Redesigning an antibody against a bacterial carrier domain

The surface this antibody covers is a mostly helical patch of a bacterial carrier domain-containing protein. One stretch mixes acidic and hydrophobic side chains around a serine, while a neighbouring helix offers histidine, isoleucine and arginine.

Target sequence: MLDNHPQILSVVQEVIHQSSGVSLDRITPESTLFDDLAIDSIDMVDILFNLERKYAIELKIGEIEQYSKAEMGNEPFEIDQVITEKGLEVLRRIIPEIDATKLVQGITIHDIIRLITVRSLANMVAVQIDKKNS

Starting antibody Fv: VH: QVQLQESGPGLVKPSETLSLTCAVSGYSISSLFYLGWIRQPPGKGLEWIGSINKSGNTYYNPSLKSRVTISVDTSKNQFSLKLSSVTAADTAVYYCAGEDDPSVVPGNWGQGTLVTVSS VL: QSVLTQPPSVSAAPGQKVTISCSGSSSKIGRRLVSWYQQLPGTAPKLLIYDLFGRTSGIPDRFSGSKSGTSATLGITGLQTGDEADYYCGTVDSSKVLVFGGGTKLEIK

A model of the two together, with the target as the first chain:
Amino acid sequence: MLDNHPQILSVVQEVIHQSSGVSLDRITPESTLFDDLAIDSIDMVDILFNLERKYAIELKIGEIEQYSKAEMGNEPFEIDQVITEKGLEVLRRIIPEIDATKLVQGITIHDIIRLITVRSLANMVAVQIDKKNS
Amino acid sequence: QVQLQESGPGLVKPSETLSLTCAVSGYSISSLFYLGWIRQPPGKGLEWIGSINKSGNTYYNPSLKSRVTISVDTSKNQFSLKLSSVTAADTAVYYCAGEDDPSVVPGNWGQGTLVTVSS
Amino acid sequence: QSVLTQPPSVSAAPGQKVTISCSGSSSKIGRRLVSWYQQLPGTAPKLLIYDLFGRTSGIPDRFSGSKSGTSATLGITGLQTGDEADYYCGTVDSSKVLVFGGGTKLEIK
């Protein structure tokens, strides 16, 4: 978890700065990557690649739907791209890095990616480092 | 959903400037992560022309960049393409596209407009 | 010349599956944002697959995409006659330039 990795947050902030050109003083832990920092999906791919290489980990953000479906049994995760109530319960459990109060009825999988903050990304890195070392 | 419609002359003379406008509806153009132009010569594949992002930065196909300008008019909720010094090789269906997700690819496409370059 | 190579055509019967490849001359396709487009006859292209975000709204889950360091693949299962179209891959790298593949015609026989 992030508490066991005190340097990760600052490393993530620096990688975001280098990949996107956003000034460090704007990259706060609470900043959302896409909406607050205006990072686009190309910058995100580069950020993820650099973090994965630095820590020898995999950040499978593009696989949230697949990972969530594995927890659904026979129930649908989404209907017409809108996440079901059961799907939201699964997301709150398996991706605690995202603020659970933002996982409201009516959101899509694309909306979830827009909720990723600098702190959320740092937490995801910490979780994957912990999984690799166990 | 973002809706887009191209407009402009269907015929342009060689050496002149091809000028197209894309009207955006359903969203404020300033909220879109991607605004772009793509073309397709008759019977051929897709060729990306260029794009402008939410921050106002422009990006152009290197083979066209000396001749291309993309600009946005937020007051009209429109963006435009100018392609200078056209030849018959610029004859194509021209598409505008936009995207409200931070994917920054051409997600929602207009219907396309054929532009013929002929004397 | 195009840096993205797709087979010119593929064919399969209804109900079958098909894969369409997209390969570059560079080993860096895995670092690029890869997207897939369907162009039905006489229509504008339609985005099928975003990298990072998955399928576009309204696209059935029988369409899927994957990529590696050198190639990307569009998979289509349960083929229907309405899937007959041209399919394009597109890539974007850190320069923000989009390059399309040459396109693949899918024939349903």
């Amino acid at each position: 978890m992030l508490d066991n990795h005190p340097q990760i947050l600052s490393v993530v902030q620096e990688v975001i700065h280098q990949s996107s050109g956003v000034s460090l003083d704007r990259i706060t832990p609470e900043s959302t990557l896409f909406d607050d920092l205006a990072i686009d999906s190309i910058d995100m791919v580069d950020i993820l690649f650099n973090l994965e290489r630095k820590y020898a980990i995999e950040l499978k953000i593009g696989e949230i739907e697949q990972y969530s479906k594995a927890e659904m049994g026979n129930e649908p995760f989404e209907i017409d791209q809108v996440i079901t109530e059961k799907g939201l319960e699964v997301l709150r459990r398996i991706i605690p890095e995202i603020d659970a109060t933002k996982l409201v009825q009516g959101i899509t999988i694309h909306d979830i990616i827009r909720l990723i903050t600098v702190r959320s990304l740092a937490n995801m890195v910490a979780v994957q480092i912990d999984k690799k070392n166990s | 959903q973002v809706q887009l419609q191209e407009s402009g002359p269907g015929l342009v003379k060689p050496s002149e400037t091809l000028s197209l406008t894309c009207a955006v509806s359903g969203y404020s153009i300033s909220s879109l992560f991607y605004l772009g132009w793509i073309r397709q010569p008759p019977g051929k594949g897709l060729e990306w022309i260029g794009s402008i992002n939410k921050s106002g930065n422009t990006y152009y196909n290197p083979s066209l960049k000396s001749r291309v300008t993309i600009s946005v008019d937020t007051s009209k909720n429109q963006f435009s393409l100018k392609l200078s010094s056209v030849t018959a090789a610029d004859t194509a269906v021209y598409y505008c596209a936009g995207e409200d997700d931070p994917s920054v690819v051409p997600g929602n496409w207009g219907q396309g407009t054929l532009v013929t370059v002929s004397s | 010349q195009s840096v993205l190579t797709q087979p010119p055509s593929v064919s399969a019967a209804p109900g079958q599956k098909v894969t369409i490849s997209c390969s570059g001359s560079s080993s860096k396709i895995g670092r690029r944002l890869v997207s897939w487009y369907q162009q039905l006859p006489g229509t504008a292209p339609k985005l099928l697959i975003y990298d990072l975000f998955g399928r576009t709204s309204g696209i059935p889950d029988r369409f899927s995409g994957s990529k590696s360091g050198t190639s990307a693949t569009l998979g289509i299962t349960g083929l229907q006659t309405g899937d007959e179209a041209d399919y394009y891959c597109g890539t974007v790298d850190s320069s923000k330039v989009l390059v399309f593949g040459g396109g693949t015609k899918l024939e349903i026989k």

Antibody residues carry H: for the heavy chain or L: for the light chain, numbered sequentially along each, and unprefixed residues belong to the target. All structures and shifts in binding here are computed, and none has been checked by experiment. Each candidate is built from, and compared with, the best design so far, called the parent sequence.

The first candidate is H:S55L/H:P102S/L:L52I. H:Ser55 grazes Ala38, H:Pro102 rests against Phe34 and Arg114 while its backbone hydrogen-bonds to Ser41, and L:Leu52 covers Ser41, Met44 and Val45. The combination ranks worse. L:Ile52 keeps the same partners and H:Leu55 finds none, while H:Ser102 trades the proline's contacts for a hydrogen bond to Arg114. That trade may be the cost, though it is not tested alone.

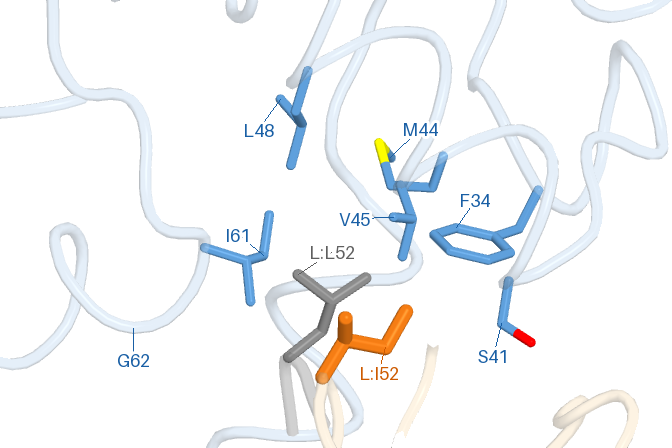
L:L52I, with the old side chain in gray, the new one in orange and target residues including Ser41, Met44 and Val45 in blue. Each close-up shows one of several predicted models, with close polar atoms joined by dashes; the text follows the consensus of the predictions, so the two can differ.

L:R31K replaces a CDR-L1 arginine that forms a salt bridge with Asp46 and lies against Phe49. The ranking hardly moves, so the parent sequence stays. Lysine gives up both contacts and only brushes Glu52, and the contacts do not explain why this costs so little.

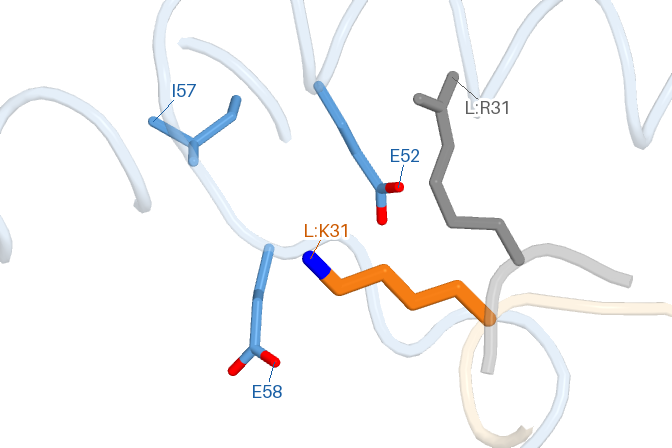
L:R31K with target Glu52, Ile57 and Glu58, the old binder overlaid on the new pose.

H:P102Y/H:S103G/L:F53I changes the CDR-H3 proline on Phe34 and Arg114, a serine just reaching Ser41, and a CDR-L2 phenylalanine on His110 and Ile113. It ranks about level and is set aside. H:Tyr102 keeps the backbone bond to Ser41 and picks up Ile113, which L:Ile53 releases, so one swap may offset another.

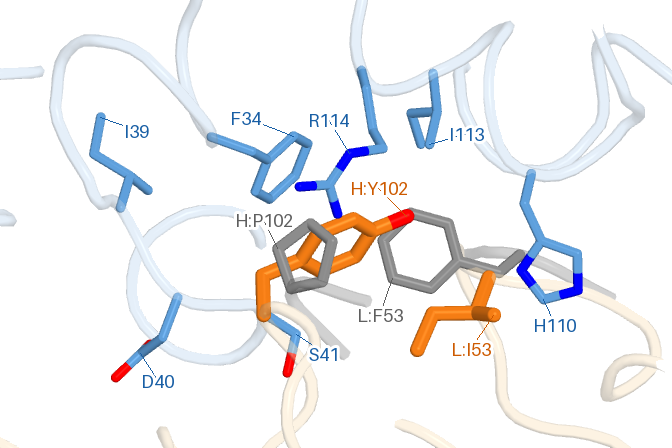
H:P102Y/L:F53I among target Phe34, Ser41, His110, Ile113 and Arg114.

L:F53L puts leucine in place of that same ring on His110 and Ile113. Predicted binding is essentially unchanged, and phenylalanine stays. Leucine holds both partners and adds a backbone hydrogen bond to His110, suggesting that an aliphatic group suffices in this parent sequence.

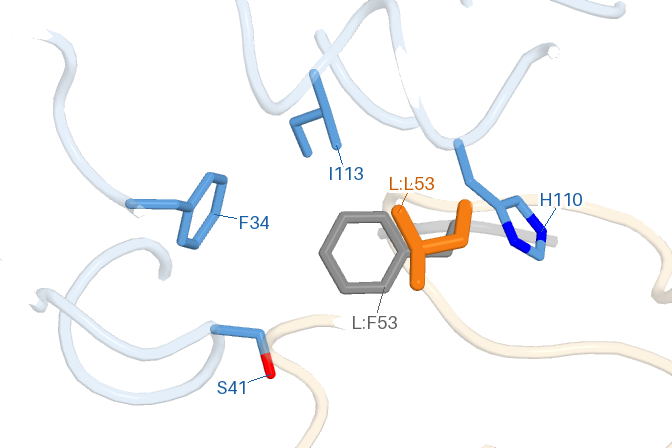
L:F53L with target Phe34, Ser41, His110 and Ile113.

L:V92A shortens a CDR-L3 valine in marginal contact with Ile42. This candidate ranks better and becomes the parent sequence. Alanine fits against Ile42, and the backbone of H:Val104 gains a hydrogen bond to Ser41. The smaller side chain probably lets the target settle closer.

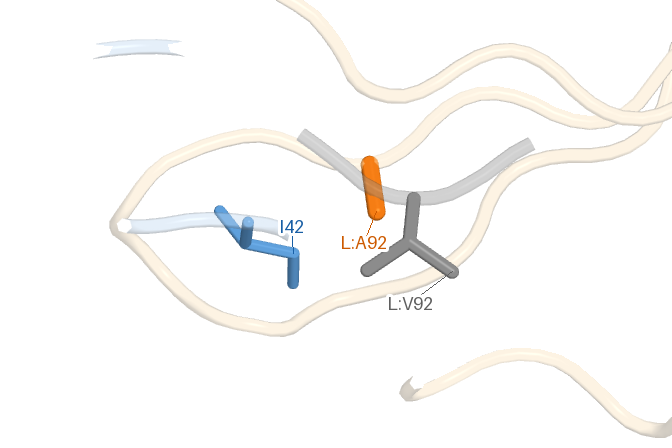
L:V92A beside target Ile42.

In H:F33W/H:P102F/L:R32F, the outgoing H:Phe33 lightly touches Asp35 and Arg114, H:Pro102 sits on Phe34 and Arg114, and L:Arg32 skims Val45. The result is a near tie and is not kept. H:Trp33 reaches Ala38 and Asp40, H:Phe102 adds Ile113, and L:Phe32 remains peripheral. H:Asp101 loses its packing against His110, perhaps cancelling the gains.

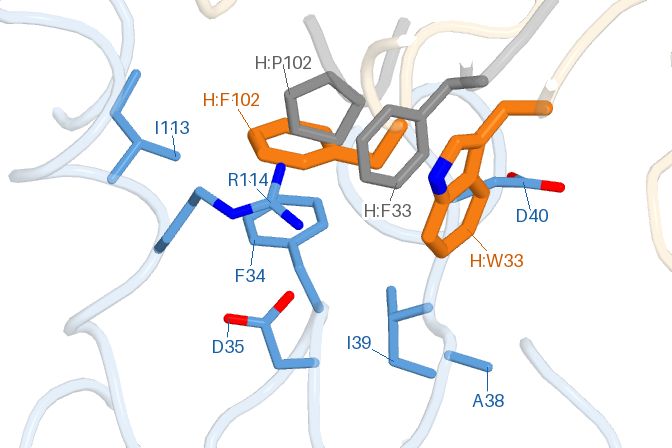
H:P102F/H:F33W with target Phe34, Ala38, Asp40, Ile113 and Arg114.

L:D51M/L:G54A/L:A92L alters an aspartate against Val45, a glycine grazing Gly62 and the new alanine on Ile42. By the score it is far inferior. L:Met51 leaves Val45 and L:Ala54 meets Ile109. L:Leu92 still contacts Ile42, but the backbone bond to Ser41 moves from H:Val104 to its neighbours. Renewed bulk at L:92 is plausibly involved, although any of the swaps could contribute.

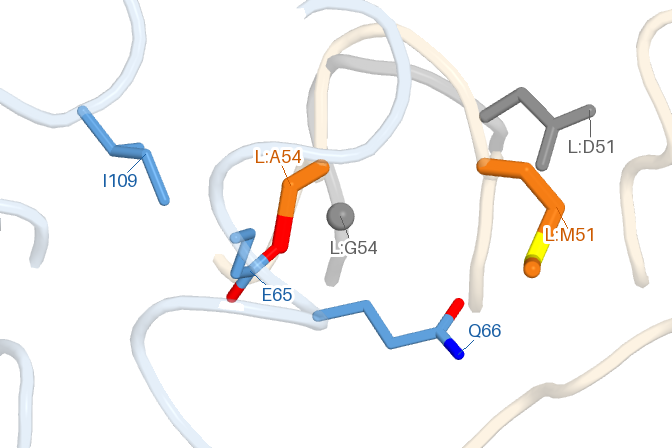
L:G54A/L:D51M with target Glu65, Gln66 and Ile109, the old binder overlaid on the new pose.

L:G30W/L:L33H/L:K96D replaces a glycine at the edge of Val45 and Phe49, a leucine covering Ser41, Ile42 and Val45, and a lysine paired with Asp40 and Asp43. It ranks far worse. The model cannot place this antibody reliably, so its contacts are unknown. Aspartate facing two target aspartates would likely repel them, and histidine may suit the hydrophobic patch poorly.

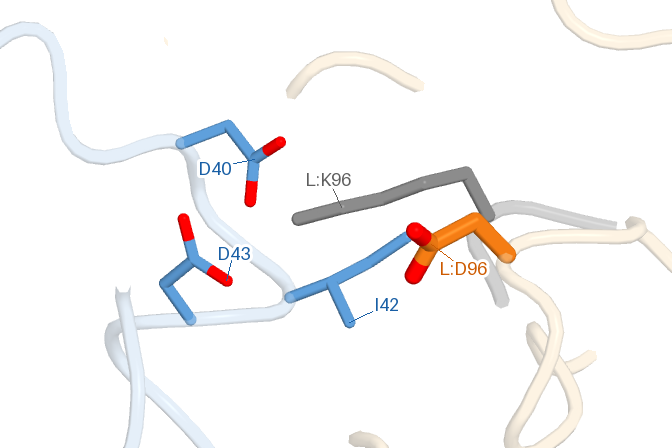
L:K96D with target Asp40, Ile42 and Asp43, the variant overlaid on the earlier pose.

H:V104K puts a charge where valine lies against Asp40 and Ile42. It ranks much like the parent sequence, which stands. Lysine loses that packing but preserves the backbone bond to Ser41. Elsewhere H:Asp101 releases His110 and L:Arg31 bonds to Asn50, so gains and losses may balance.

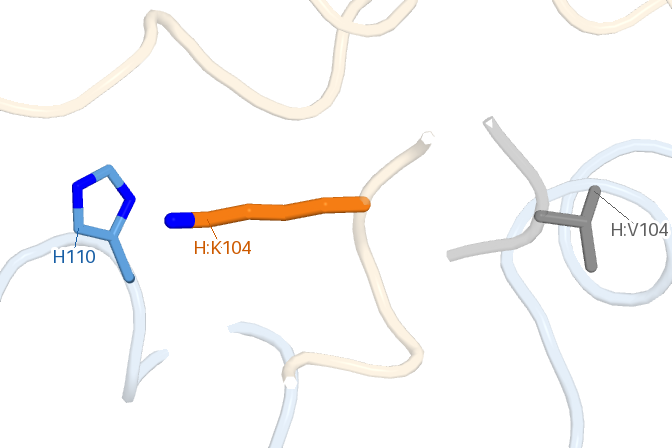
H:V104K with target His110, the old binder overlaid on the new pose.

L:G30R gives a long side chain to the glycine bordering Val45 and Phe49. This candidate is expected to be a weaker binder. The pose shifts and the arginine finds no lasting partner, which suggests that this parent sequence accommodates it poorly.

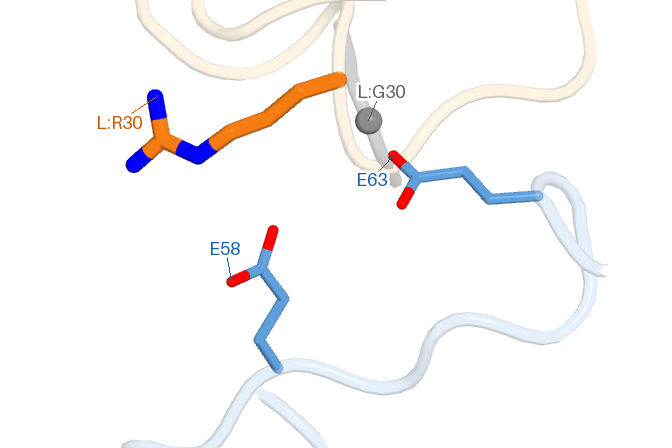
L:G30R with target Glu58 and Glu63, the old binder overlaid on the new pose.

H:F33Y/L:G30R/L:R55S combines that swap with changes to H:Phe33, lightly touching Asp35 and Arg114, and L:Arg55, which began paired with Glu65 but now has no stable partner. Superior by the score, it becomes the parent sequence. L:Arg30 forms a salt bridge with Glu52, as does framework L:Asp61 with Lys69, while H:Tyr33 and L:Ser55 make only glancing contacts. Since L:G30R alone ranks worse, its companions evidently matter, perhaps by removing a positive charge that started near Lys69.

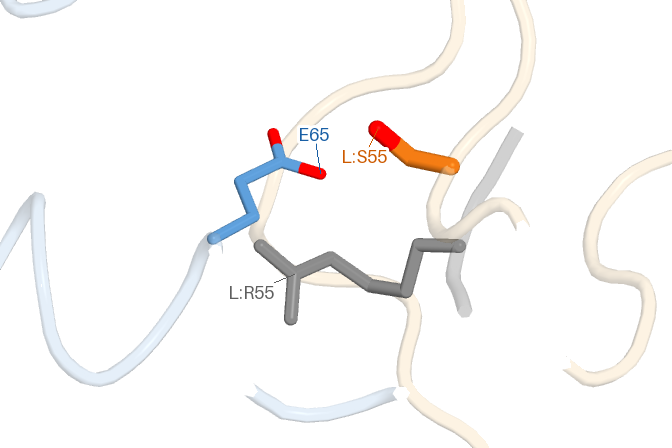
L:R55S beside target Glu65.

H:S103D changes a CDR-H3 serine whose backbone bonds to Ser41. It is expected to be a stronger binder and is carried forward. Aspartate both packs against Ser41 and hydrogen-bonds to it, and H:Asp101 gains a salt bridge with Arg114. A carboxylate is a good acceptor for a serine hydroxyl and may help position the whole loop.

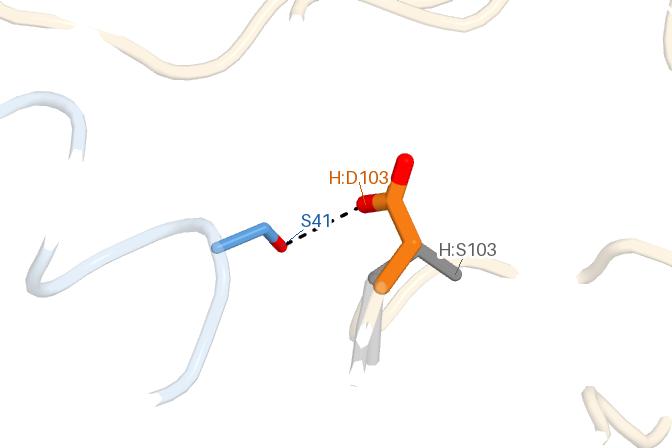
H:S103D beside target Ser41.

L:F53I, on its own, replaces a ring now nestled among Phe34, His110, Ile113 and Arg114. The candidate ranks far worse. Isoleucine retains only Ile113, and L:Tyr50 and L:Ser55 lose contacts too. The earlier tolerance of this swap may reflect the accompanying H:Tyr102, or a ring that then had less to do.

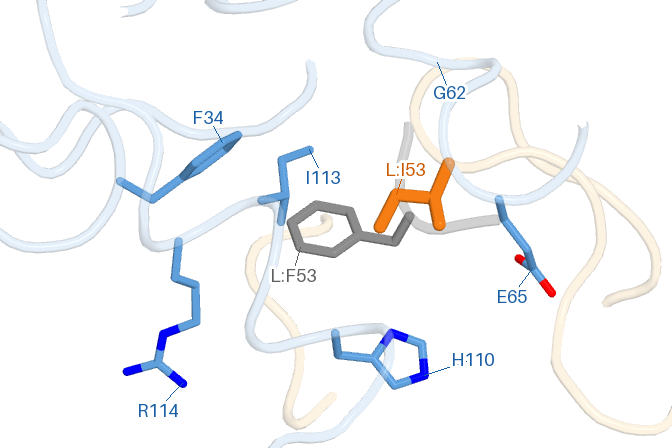
L:F53I among target Phe34, His110, Ile113 and Arg114.

L:G54D adds a carboxylate to a CDR-L2 glycine just within reach of Glu65. A much weaker binder is expected. The aspartate lands near Glu63 and Glu65, and L:Phe53 comes away from His110 and Arg114. Repulsion or crowding probably displaces the loop.

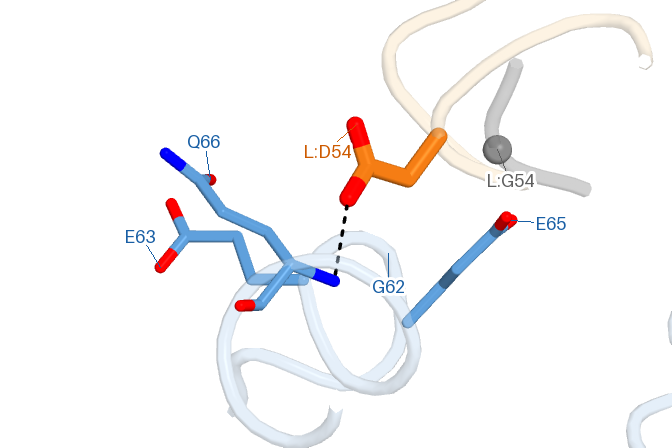
L:G54D with target Gly62, Glu63, Glu65 and Gln66.

H:V104D/L:R32Q/L:K96R changes the valine on Asp40 and Ile42, the arginine skimming Val45, and the lysine bridging Asp40 and Asp43. It ranks better and takes over as the parent sequence. H:Asp104 adds hydrogen bonds to Ser41 and the backbone of Ile42, L:Arg96 preserves the salt bridges, and L:Gln32 stays marginal. The new bonds may outweigh the like charge of nearby Asp40, but no swap can be credited separately.

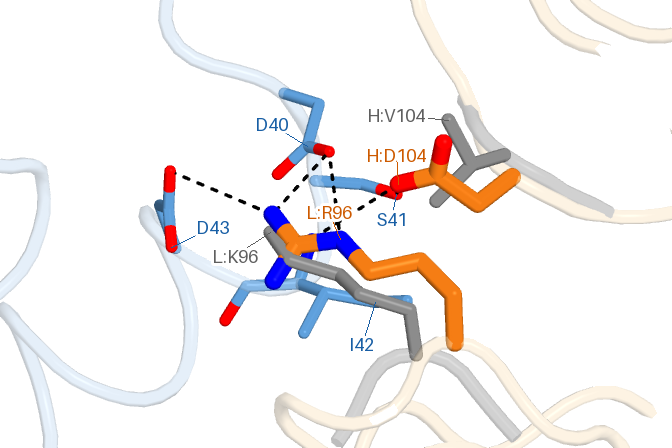
H:V104D/L:K96R with target Asp40, Ser41, Ile42 and Asp43.

L:Y50F/L:L52Y/L:S55K replaces a framework tyrosine on His110, the leucine on Ser41, Met44 and Val45, and a serine now hydrogen-bonded to Glu65. It is far inferior by the score. L:Tyr52 extends to Phe34, Leu48 and Ile113, but L:Phe50 and L:Phe53 lose His110, and L:Lys55 loses the bonds to Glu65. The added bulk may push CDR-L2 out of place.

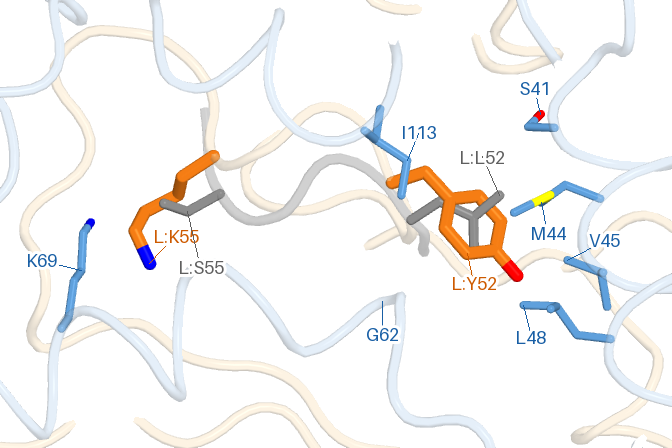
L:L52Y/L:S55K with target Met44, Val45, Leu48, Lys69 and Ile113.

The best design overall carries H:F33Y/H:S103D/H:V104D and L:G30R/L:R32Q/L:R55S/L:V92A/L:K96R. It ranks far better than the start, and its interface is predicted with confidence.

Final sequence: VH: QVQLQESGPGLVKPSETLSLTCAVSGYSISSLYYLGWIRQPPGKGLEWIGSINKSGNTYYNPSLKSRVTISVDTSKNQFSLKLSSVTAADTAVYYCAGEDDPDDVPGNWGQGTLVTVSS VL: QSVLTQPPSVSAAPGQKVTISCSGSSSKIRRQLVSWYQQLPGTAPKLLIYDLFGSTSGIPDRFSGSKSGTSATLGITGLQTGDEADYYCGTADSSRVLVFGGGTKLEIK

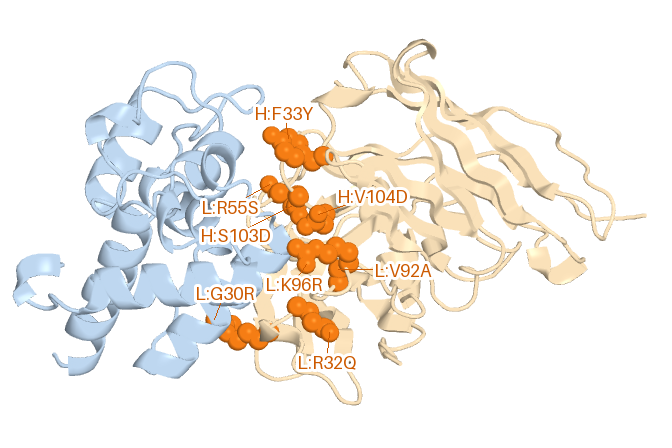
The final complex, with the target in pale blue, the binder in pale orange and side chains that differ from the start as orange spheres.

Against this target, the predictions favor a CDR-H3 rich in hydrogen-bond acceptors: H:Asp103 and H:Asp104 around Ser41, and H:Asp101 facing His110 and Arg114. Proline or an aromatic ring at H:102 covers Phe34. On the light chain they favor a small alanine at L:92 against Ile42, leucines at L:33 and L:52 on the hydrophobic stretch, and L:Tyr50 and L:Phe53 against His110. Positive side chains at L:96 and, with suitable companions, L:30 meet the target's acids, while serine at L:55 bonds to Glu65.

They disfavor aspartate at L:54 and isoleucine at L:53 once the ring is fully engaged. On the less certain evidence of combined swaps, they also argue against an acid at L:96, serine at H:102, and extra bulk at L:52 or L:92.